The starting design is a helical minibinder of 84 residues that lays its third helix along the bacterial damage-inducible protein DinB, with support from the second and fourth helices and nearby loops.

Target: MYNAEILLDIHARAHESFRRLIVLCGTLTEDELRRPLPGFGFPTVLRQLAHTIGAEVYWQTVVTRGYTEEATLPDLGDVAAMEAFRQQTASATRSYLDRASDAELNTTRHMISDPGQTRLLRPADVILRIVTHIFNHQGQVLAMCRTIGKPNARHDLDYPVD

Starting design: MERELRELLDALEERPEVRDAARQIRALVERNGGRIPAFTYLFAYLEFKDIVDLAEYYGDREAKRLAERLWRALERVYRRNRRR

Modelled complex:
Amino acid sequence: MYNAEILLDIHARAHESFRRLIVLCGTLTEDELRRPLPGFGFPTVLRQLAHTIGAEVYWQTVVTRGYTEEATLPDLGDVAAMEAFRQQTASATRSYLDRASDAELNTTRHMISDPGQTRLLRPADVILRIVTHIFNHQGQVLAMCRTIGKPNARHDLDYPVD
Amino acid sequence: MERELRELLDALEERPEVRDAARQIRALVERNGGRIPAFTYLFAYLEFKDIVDLAEYYGDREAKRLAERLWRALERVYRRNRRR
């Protein structure tokens, strides 16, 4: 059983870590941000960031039934655009958590994942997917930065415990 | 799927550097029965931007031109779908 207060805190900490990751990515040149690296399904730093944020929009759509609403297409052109996209996306998830009751967050229900498809999902687990997915791609981005020759500290960005 | 979309995706998928992103756009459109709901439109946009960035990085001007045509076609389908 989860509650809204705990999920809000976890989500905020994940986004603080991701914000710091975007700041780190701001130290890369335009070429480095767009340099394709072998072995990554999302092959550039910018694509990794855009995918991570876009995936949160997807899960918001699933949990809020927003799949019929008009799309807003973000600017994806640089790190400042990614931070703006992150802020808008994080704010929308926070707004959902502010409205949701603990009972709703813990009640498994059918959610439309694609047109004509439903999945049996619990909203709390969708929020946890958003959070864990951020760290999945954060780890990939940190590895990409080291590969490019811009190493981060040996004790890298992670879930904040302070 | 519209003939123009299929032909543009076929041409993009012939280019290894953009193949994965083009295949993802094809999958997004096909699983929605040729419709493009708002979420699909956002994800297709992300893939389109990836194709443009990769095409520019590798100097593949034709891939960039094909991607821009593909995006205009996707946008047209999206707008048509929203009129329901």

Every structure and every change in binding described here comes from calculation, and none from experiment.

Residues belong to the binder unless marked as the target's. The front of helix 3 is mostly hydrophobic: F39, L42, F43 and L46 face a target helix carrying A50, G54, V57, Y58 and T61, while Y41 and Y45 lie along the target loop around L73 and P74. Further on, E47 and D50 pair with target R47, and D53 with target R34. L54, Y57 and Y58 gather around target P36. Each variant is built on, and compared with, the best design so far, called the incumbent.

The first variant is L46F/E47R/K49E/Y57F. L46 and K49 touch target L76, E47 forms a salt bridge with target R47, and Y57 rests on target R35 and P36. Computed binding goes down sharply, and the binder has no reliable placement from which to read new contacts. Setting an arginine opposite an arginine is a plausible cause.

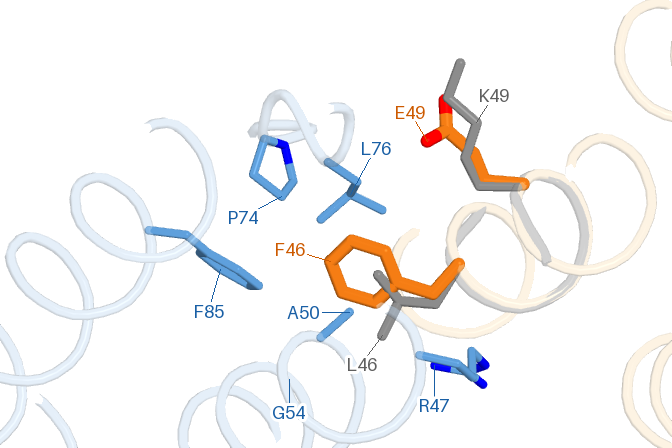
L46F and K49E overlaid on the incumbent's pose near target A50 and L76, with old side chains gray, new ones orange and target residues blue. Here and below, any dashes link polar atoms that lie close in one sampled model; the text counts only contacts that most of the models share.

L42V/F43I/Y58N/W71L alters the contacts of L42 with target V57 and P74, F43 with target G54 and Y58, binder Y58 with target P36, and W71 with target L73. The calculation strongly disfavors it and leaves the pose uncertain. Every replacement is smaller, so the interface may be underfilled.

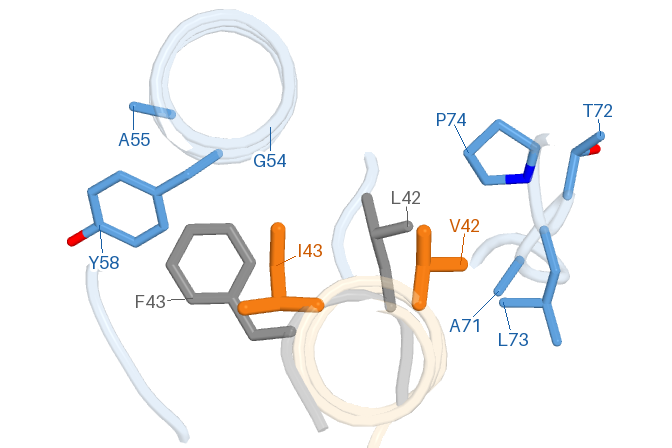
L42V and F43I overlaid on the incumbent's pose, by target G54, Y58 and P74.

In N32H/F39H/Y41G/Y58R, the outgoing N32 touches target P115, F39 meets target Y58 and T61, Y41 covers target L73, and binder Y58 lies on target P36. Computed binding falls steeply, with no dependable pose. Three aromatic residues become more polar or lose their side chain, probably at the expense of hydrophobic burial.

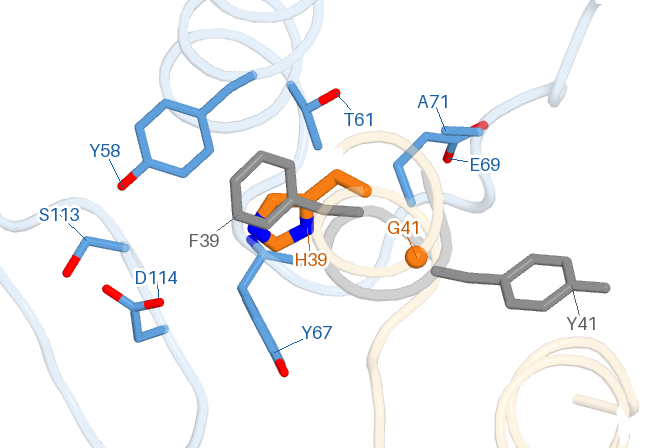
F39H and Y41G with target Y58, T61 and A71.

Next is F39W/Y45G/D50K/R82Q. F39 sits against target Y58 and T61, and Y45 spans target L73, P74 and L76 while hydrogen bonding to the P74 backbone. D50 pairs with target R47, and R82 bonds to the target T68 backbone. The variant is heavily disfavored by the calculation, and its placement is unresolved. Deleting the tyrosine side chain and reversing the charge beside target R47 are both likely costs.

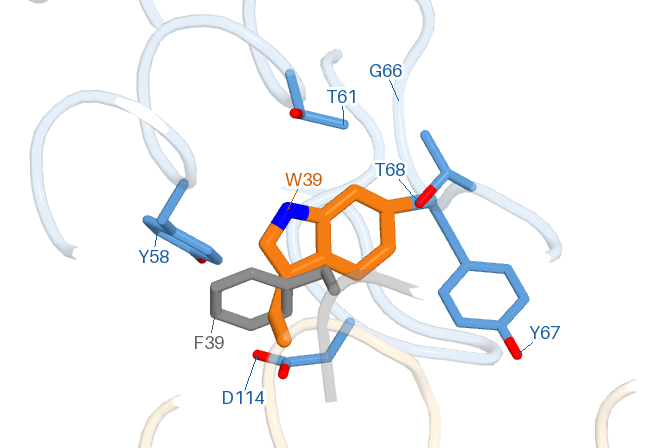
F39W with target Y58, T61 and Y67.

R31L/A38E/L46I/Y58H replaces R31, which grazes target D114; A38, against target A71; L46, against target A50 and L76; and binder Y58, on target P36. Computed binding goes far down. E38 reaches target Y67 and E70 and bonds to the A71 backbone, but I46 loses target L76, H58 only brushes target P36, and L31 holds no lasting contact. Thinner packing may be responsible, along with a new acid beside an acidic loop.

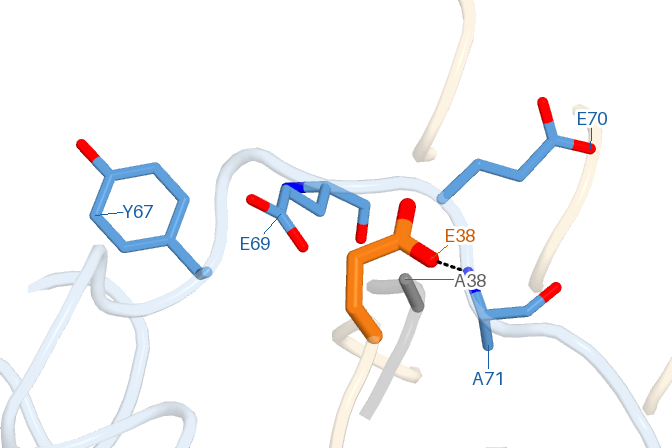
A38E with target Y67, E69, E70 and A71.

N32W/Y45Q/Y57F/R82K changes the residues meeting target P115, the L73 to L76 stretch, R35 and P36, and T68 and E70, respectively. The calculation disfavors it by a wide margin and settles on no clear pose. Glutamine can hydrogen bond but lacks the broad face of Y45, which is one possible explanation.

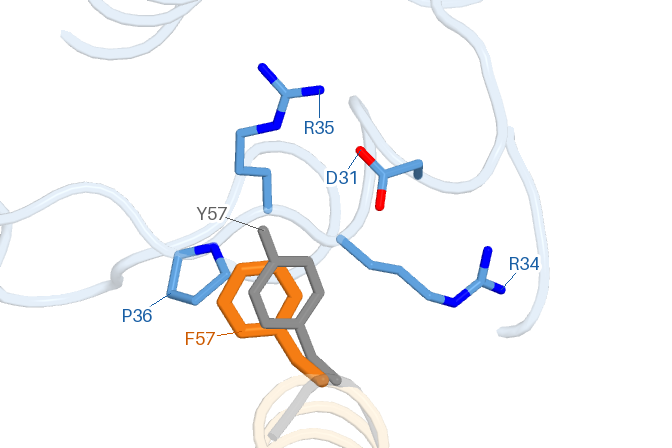
Y57F overlaid on the incumbent's pose, beside target R35 and P36.

R31I/Y58F/Y78F/R82M removes polar groups. R31 skims target D114, binder Y58 rests on target P36, and Y78 and R82 hydrogen bond to the backbone of target A71 and T68, respectively. Computed binding goes down. F58 keeps target P36, I31 has no stable partner, and F78 and M82 both touch target E70. Both backbone hydrogen bonds are gone, suggesting that nonpolar contact is a poor exchange for them.

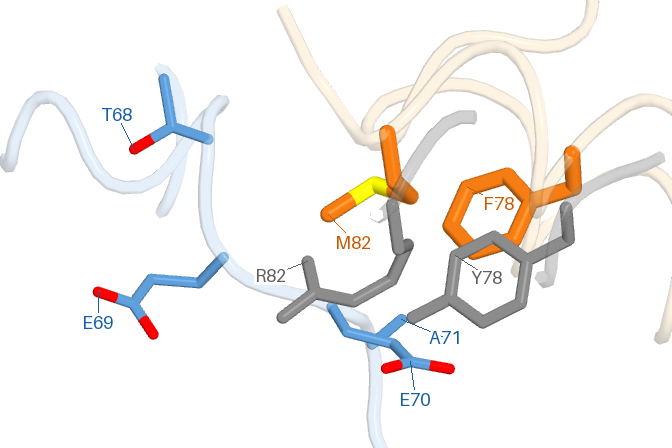
R82M and Y78F along target T68, E69, E70 and A71.

With Y41F/F43I/L54H/Y78L, the contacts at stake are Y41 on target L73, F43 on target G54 and Y58, L54 on target P36 and P43, and the bond from Y78 to target A71. The result is a large drop in computed binding and no trustworthy pose. Histidine may suit the two prolines less than leucine does, though F43I, shared with an earlier disfavored variant, is equally suspect.

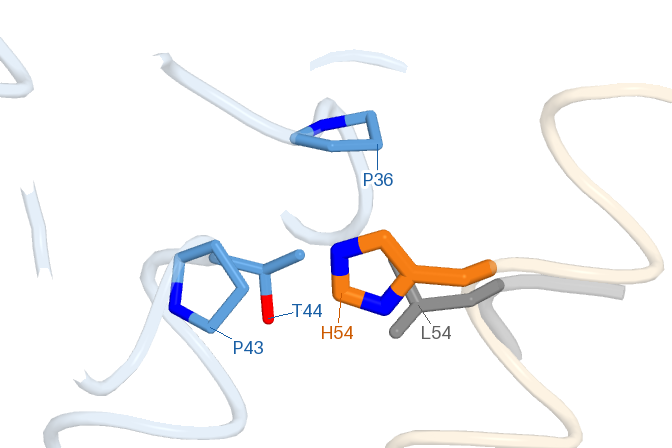
L54H with target P36, P43 and T44.

R31K/Y45H/D50S/R82E acts on R31 near target D114, Y45 along target L73 to L76, D50 paired with target R47, and R82 beside target T68 and E70. It is strongly disfavored by the calculation. K31 gains a salt bridge to target D114, but H45 retains only target L73, S50 touches target R47 without a charge pair, and E82 sits close to the like-charged target E70. These losses apparently outweigh the new bridge.

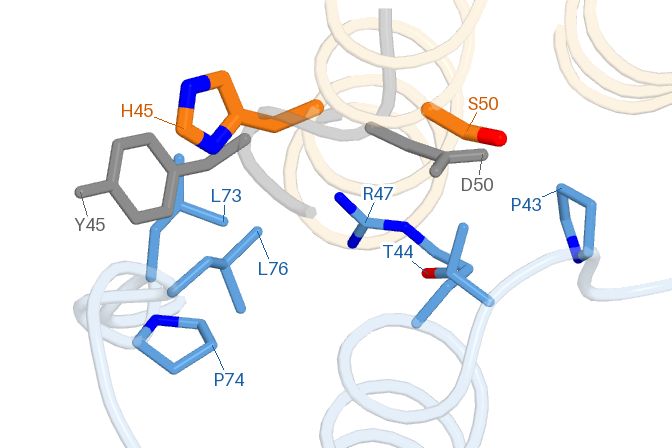
Y45H and D50S with target R47, L73, P74 and L76.

In N32A/F39M/T40V/L42F, N32 starts on target P115, F39 on target Y58 and T61, and L42 on target V57 and P74, while T40 has no regular partner. Computed binding goes up, and this variant becomes the incumbent. F42 keeps the leucine's contacts and adds target G54 and F85. M39 lies against target Y58 and Y67, A32 still meets target P115, and V40 grazes that proline as P37 leaves it. The ring at 42 plausibly fills room that leucine left empty, although no substitution is tested alone.

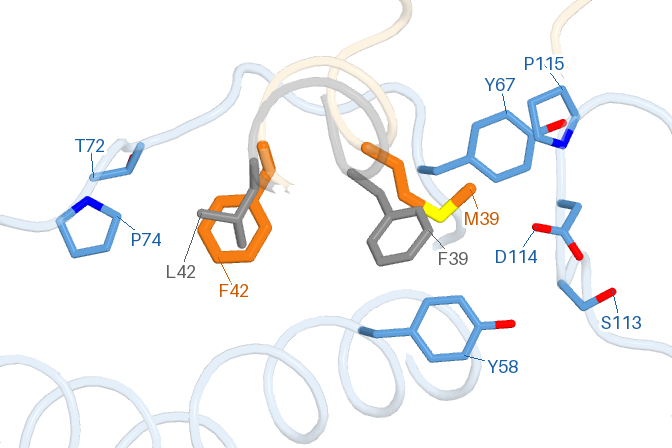
L42F and F39M with target Y58, Y67, P74 and P115.

On this new background comes R31D/F43G/Y45F/E47F. R31 now brushes target P115, F43 covers target G54 and Y58, Y45 bonds to the target P74 backbone, and E47 pairs with target R47. Computed binding plunges, and no reliable pose emerges. A ring, a hydrogen-bonding hydroxyl and a charge disappear together, and any of them could matter.

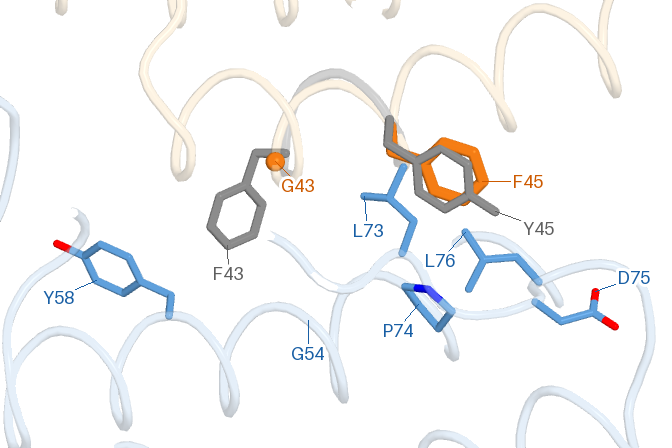
Y45F and F43G overlaid on the incumbent's pose, near target G54, Y58 and P74.

R31M/M39F/F42Y/F43Y changes R31 near target P115, restores phenylalanine where M39 meets target Y58 and Y67, and adds hydroxyls to the two rings facing target G54. The calculation strongly disfavors it, with the placement in doubt. Hydroxyls in this nonpolar patch may lack room or partners. F39 is accommodated in the starting design, so it is a less obvious cause.

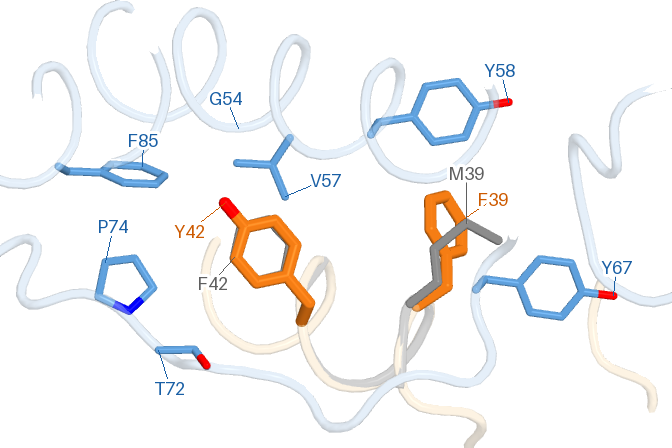
F42Y and M39F overlaid on the incumbent's pose, with target G54, V57, Y58 and F85.

M39Q/Y41I/E47K/D53I replaces M39 on target Y58 and Y67, Y41 on target L73, and the acids paired with target R47 and R34. Computed binding goes down a long way. Q39 hydrogen bonds to target Y67 but loses target Y58, and I41 only skims target A71 and L73. I53 rests on target R34, while K47 lies near the positive target R47. Repulsion and looser packing probably both contribute.

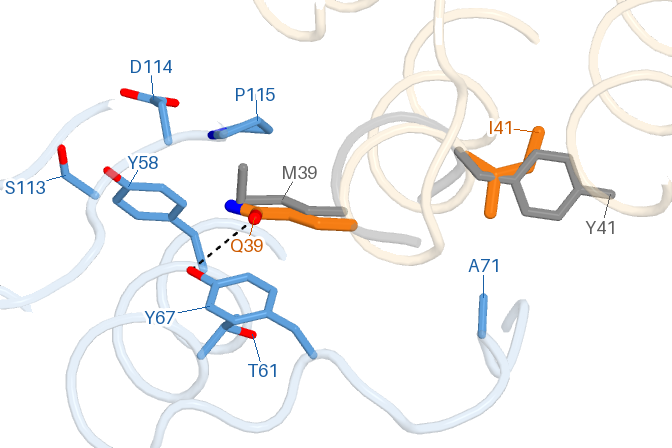
M39Q and Y41I with target Y58, Y67 and A71.

A38L/L46Q/L54I/Y58F concerns A38 against target E70 and A71, L46 against target L76, and L54 and binder Y58 against target P36. It is heavily disfavored by the calculation, which finds no convincing pose. Leucine may crowd the loop that alanine fits against, and glutamine puts a polar group at a hydrophobic contact.

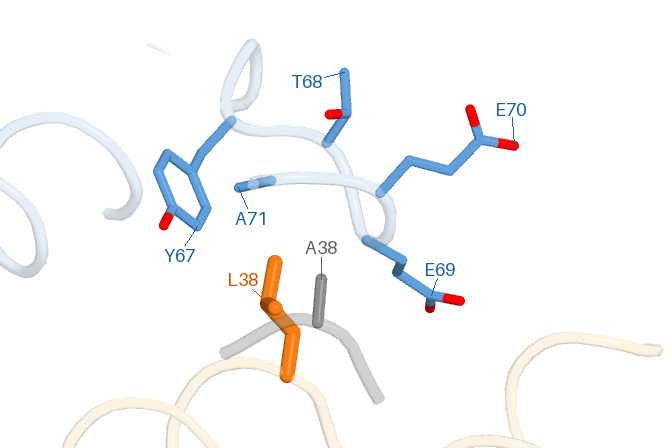
A38L beside target E69, E70 and A71.

In E47D/D50E/Y57E/R82K, E47 and D50 both meet target R47, Y57 lies on target R35 and P36, and R82 now forms a salt bridge with target E70. Computed binding drops sharply, and the pose is undetermined. Three substitutions preserve charge, so altered reach may matter, or the cost may lie in losing the ring at 57.

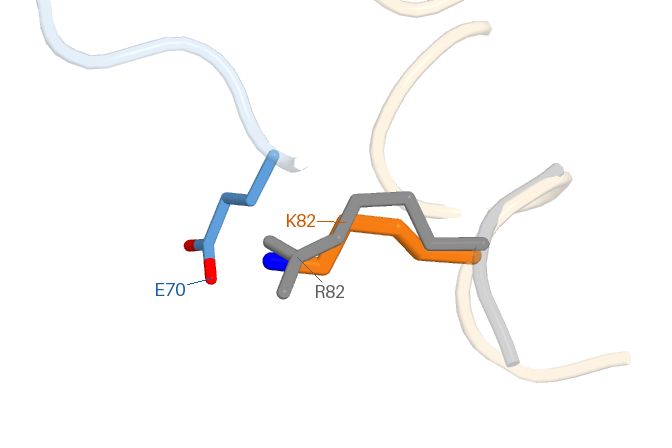
R82K overlaid on the incumbent's pose, next to target E70.

F43V/Y45L/L46Q/Y58L replaces F43 on target G54 and Y58, Y45 along target L73 to L76, L46 on target L76, and binder Y58 on target P36. The calculation disfavors it severely and gives no secure placement. Smaller aliphatic side chains probably cannot cover the surface that the three rings did.

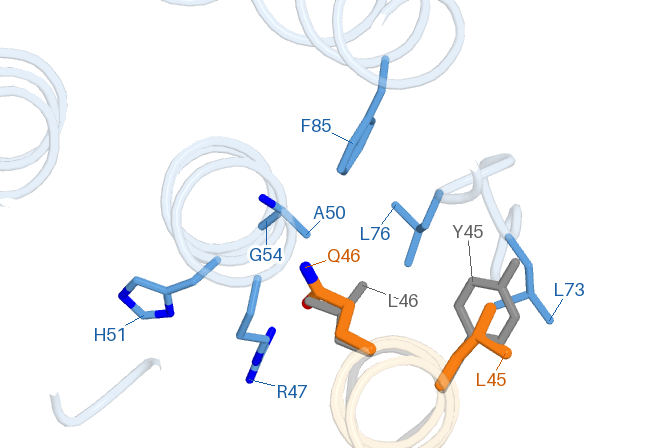
Y45L and L46Q overlaid on the incumbent's pose, with target A50, L73 and L76.

Q24E/K49V/D50E/D53T changes Q24, which has no consistent target contact; K49, on target L76; D50, which touches target R47 but has no salt bridge in the incumbent; and D53, paired with target R34. The variant is favored by the calculation and becomes the incumbent. E50 forms a salt bridge with target R47 and reaches target P43, which L54 also regains. V49 keeps target L76, T53 touches target R34 without a charge pair, and E24 stays off the interface. The longer acid at 50 may help, but it also appears in a disfavored variant, so its benefit is unproven.

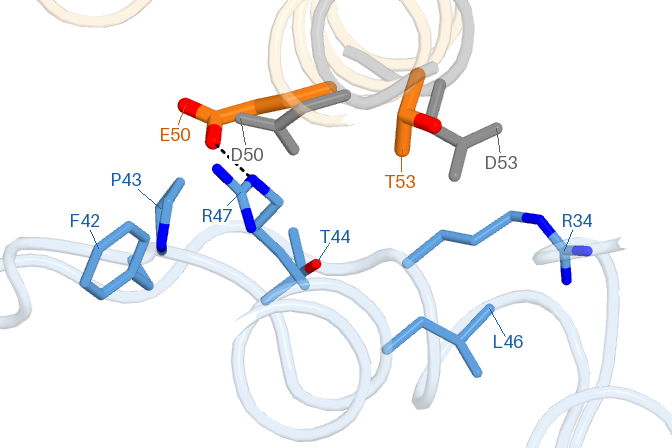
D50E and D53T with target R34, P43 and R47.

Y45R/L46Y/E50D/Y58N acts on Y45 along target L73 to L76, L46 on target L76, E50 at target P43 and R47, and binder Y58 on target P36. Computed binding goes down steeply, and the binder shifts. R45 pairs with target D75, while Y46 spreads across target R47, A50, L73 and L76 and takes over the bond to the P74 backbone. D50 keeps the glutamate's contacts, but N58 lets go of target P36. New contacts form with target E69 and D114, yet A38 loses target A71, Y41 loses target L73, and F42 loses target G54. The rearrangement seems to cost more in central packing than it returns.

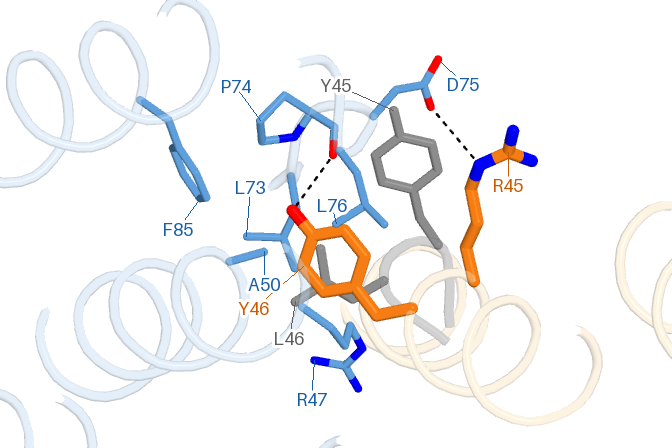
L46Y and Y45R with target R47, A50, P74, D75 and L76.

The best design overall carries Q24E/N32A/F39M/T40V/L42F/K49V/D50E/D53T. The calculation favors it over the start and models its interface with confidence.

Final design: MERELRELLDALEERPEVRDAAREIRALVERAGGRIPAMVYFFAYLEFVEIVTLAEYYGDREAKRLAERLWRALERVYRRNRRR

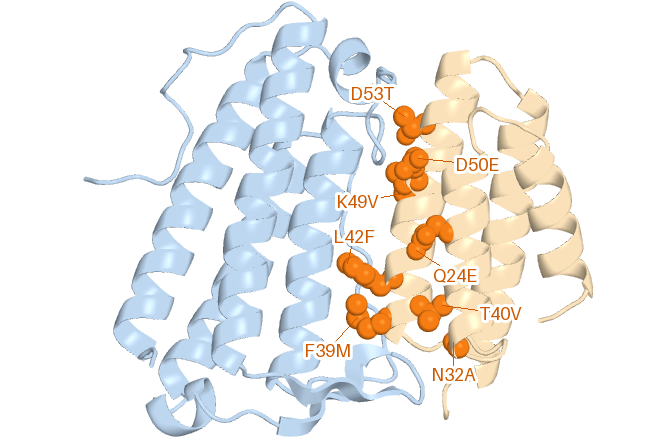
The whole final complex, with the target pale blue, the binder pale orange and side chains that differ from the start as orange spheres.

Because substitutions always come in groups, the preferences at single positions are inferences. The predictions favor a hydrophobic center on helix 3: phenylalanines at 42 and 43 over target G54 and its neighbors, methionine at 39 against target Y58, and L46 and V49 on target L76. Along the target loop from E69 to L76, they favor a small residue at 38, aromatics at 41 and 71, and tyrosines at 45 and 78 that hydrogen bond to the backbone. Every variant replacing F43 or Y45 is strongly disfavored.

Around this center, the predictions favor glutamates at 47 and 50 facing target R47, arginine at 82 facing target E70, and L54, Y57 and Y58 around target P36. The salt bridge from position 53 appears dispensable. They count against placing like charges beside target R47 or E70, shrinking the central rings or making them more polar, and giving up backbone hydrogen bonds or established packing for an isolated new polar contact.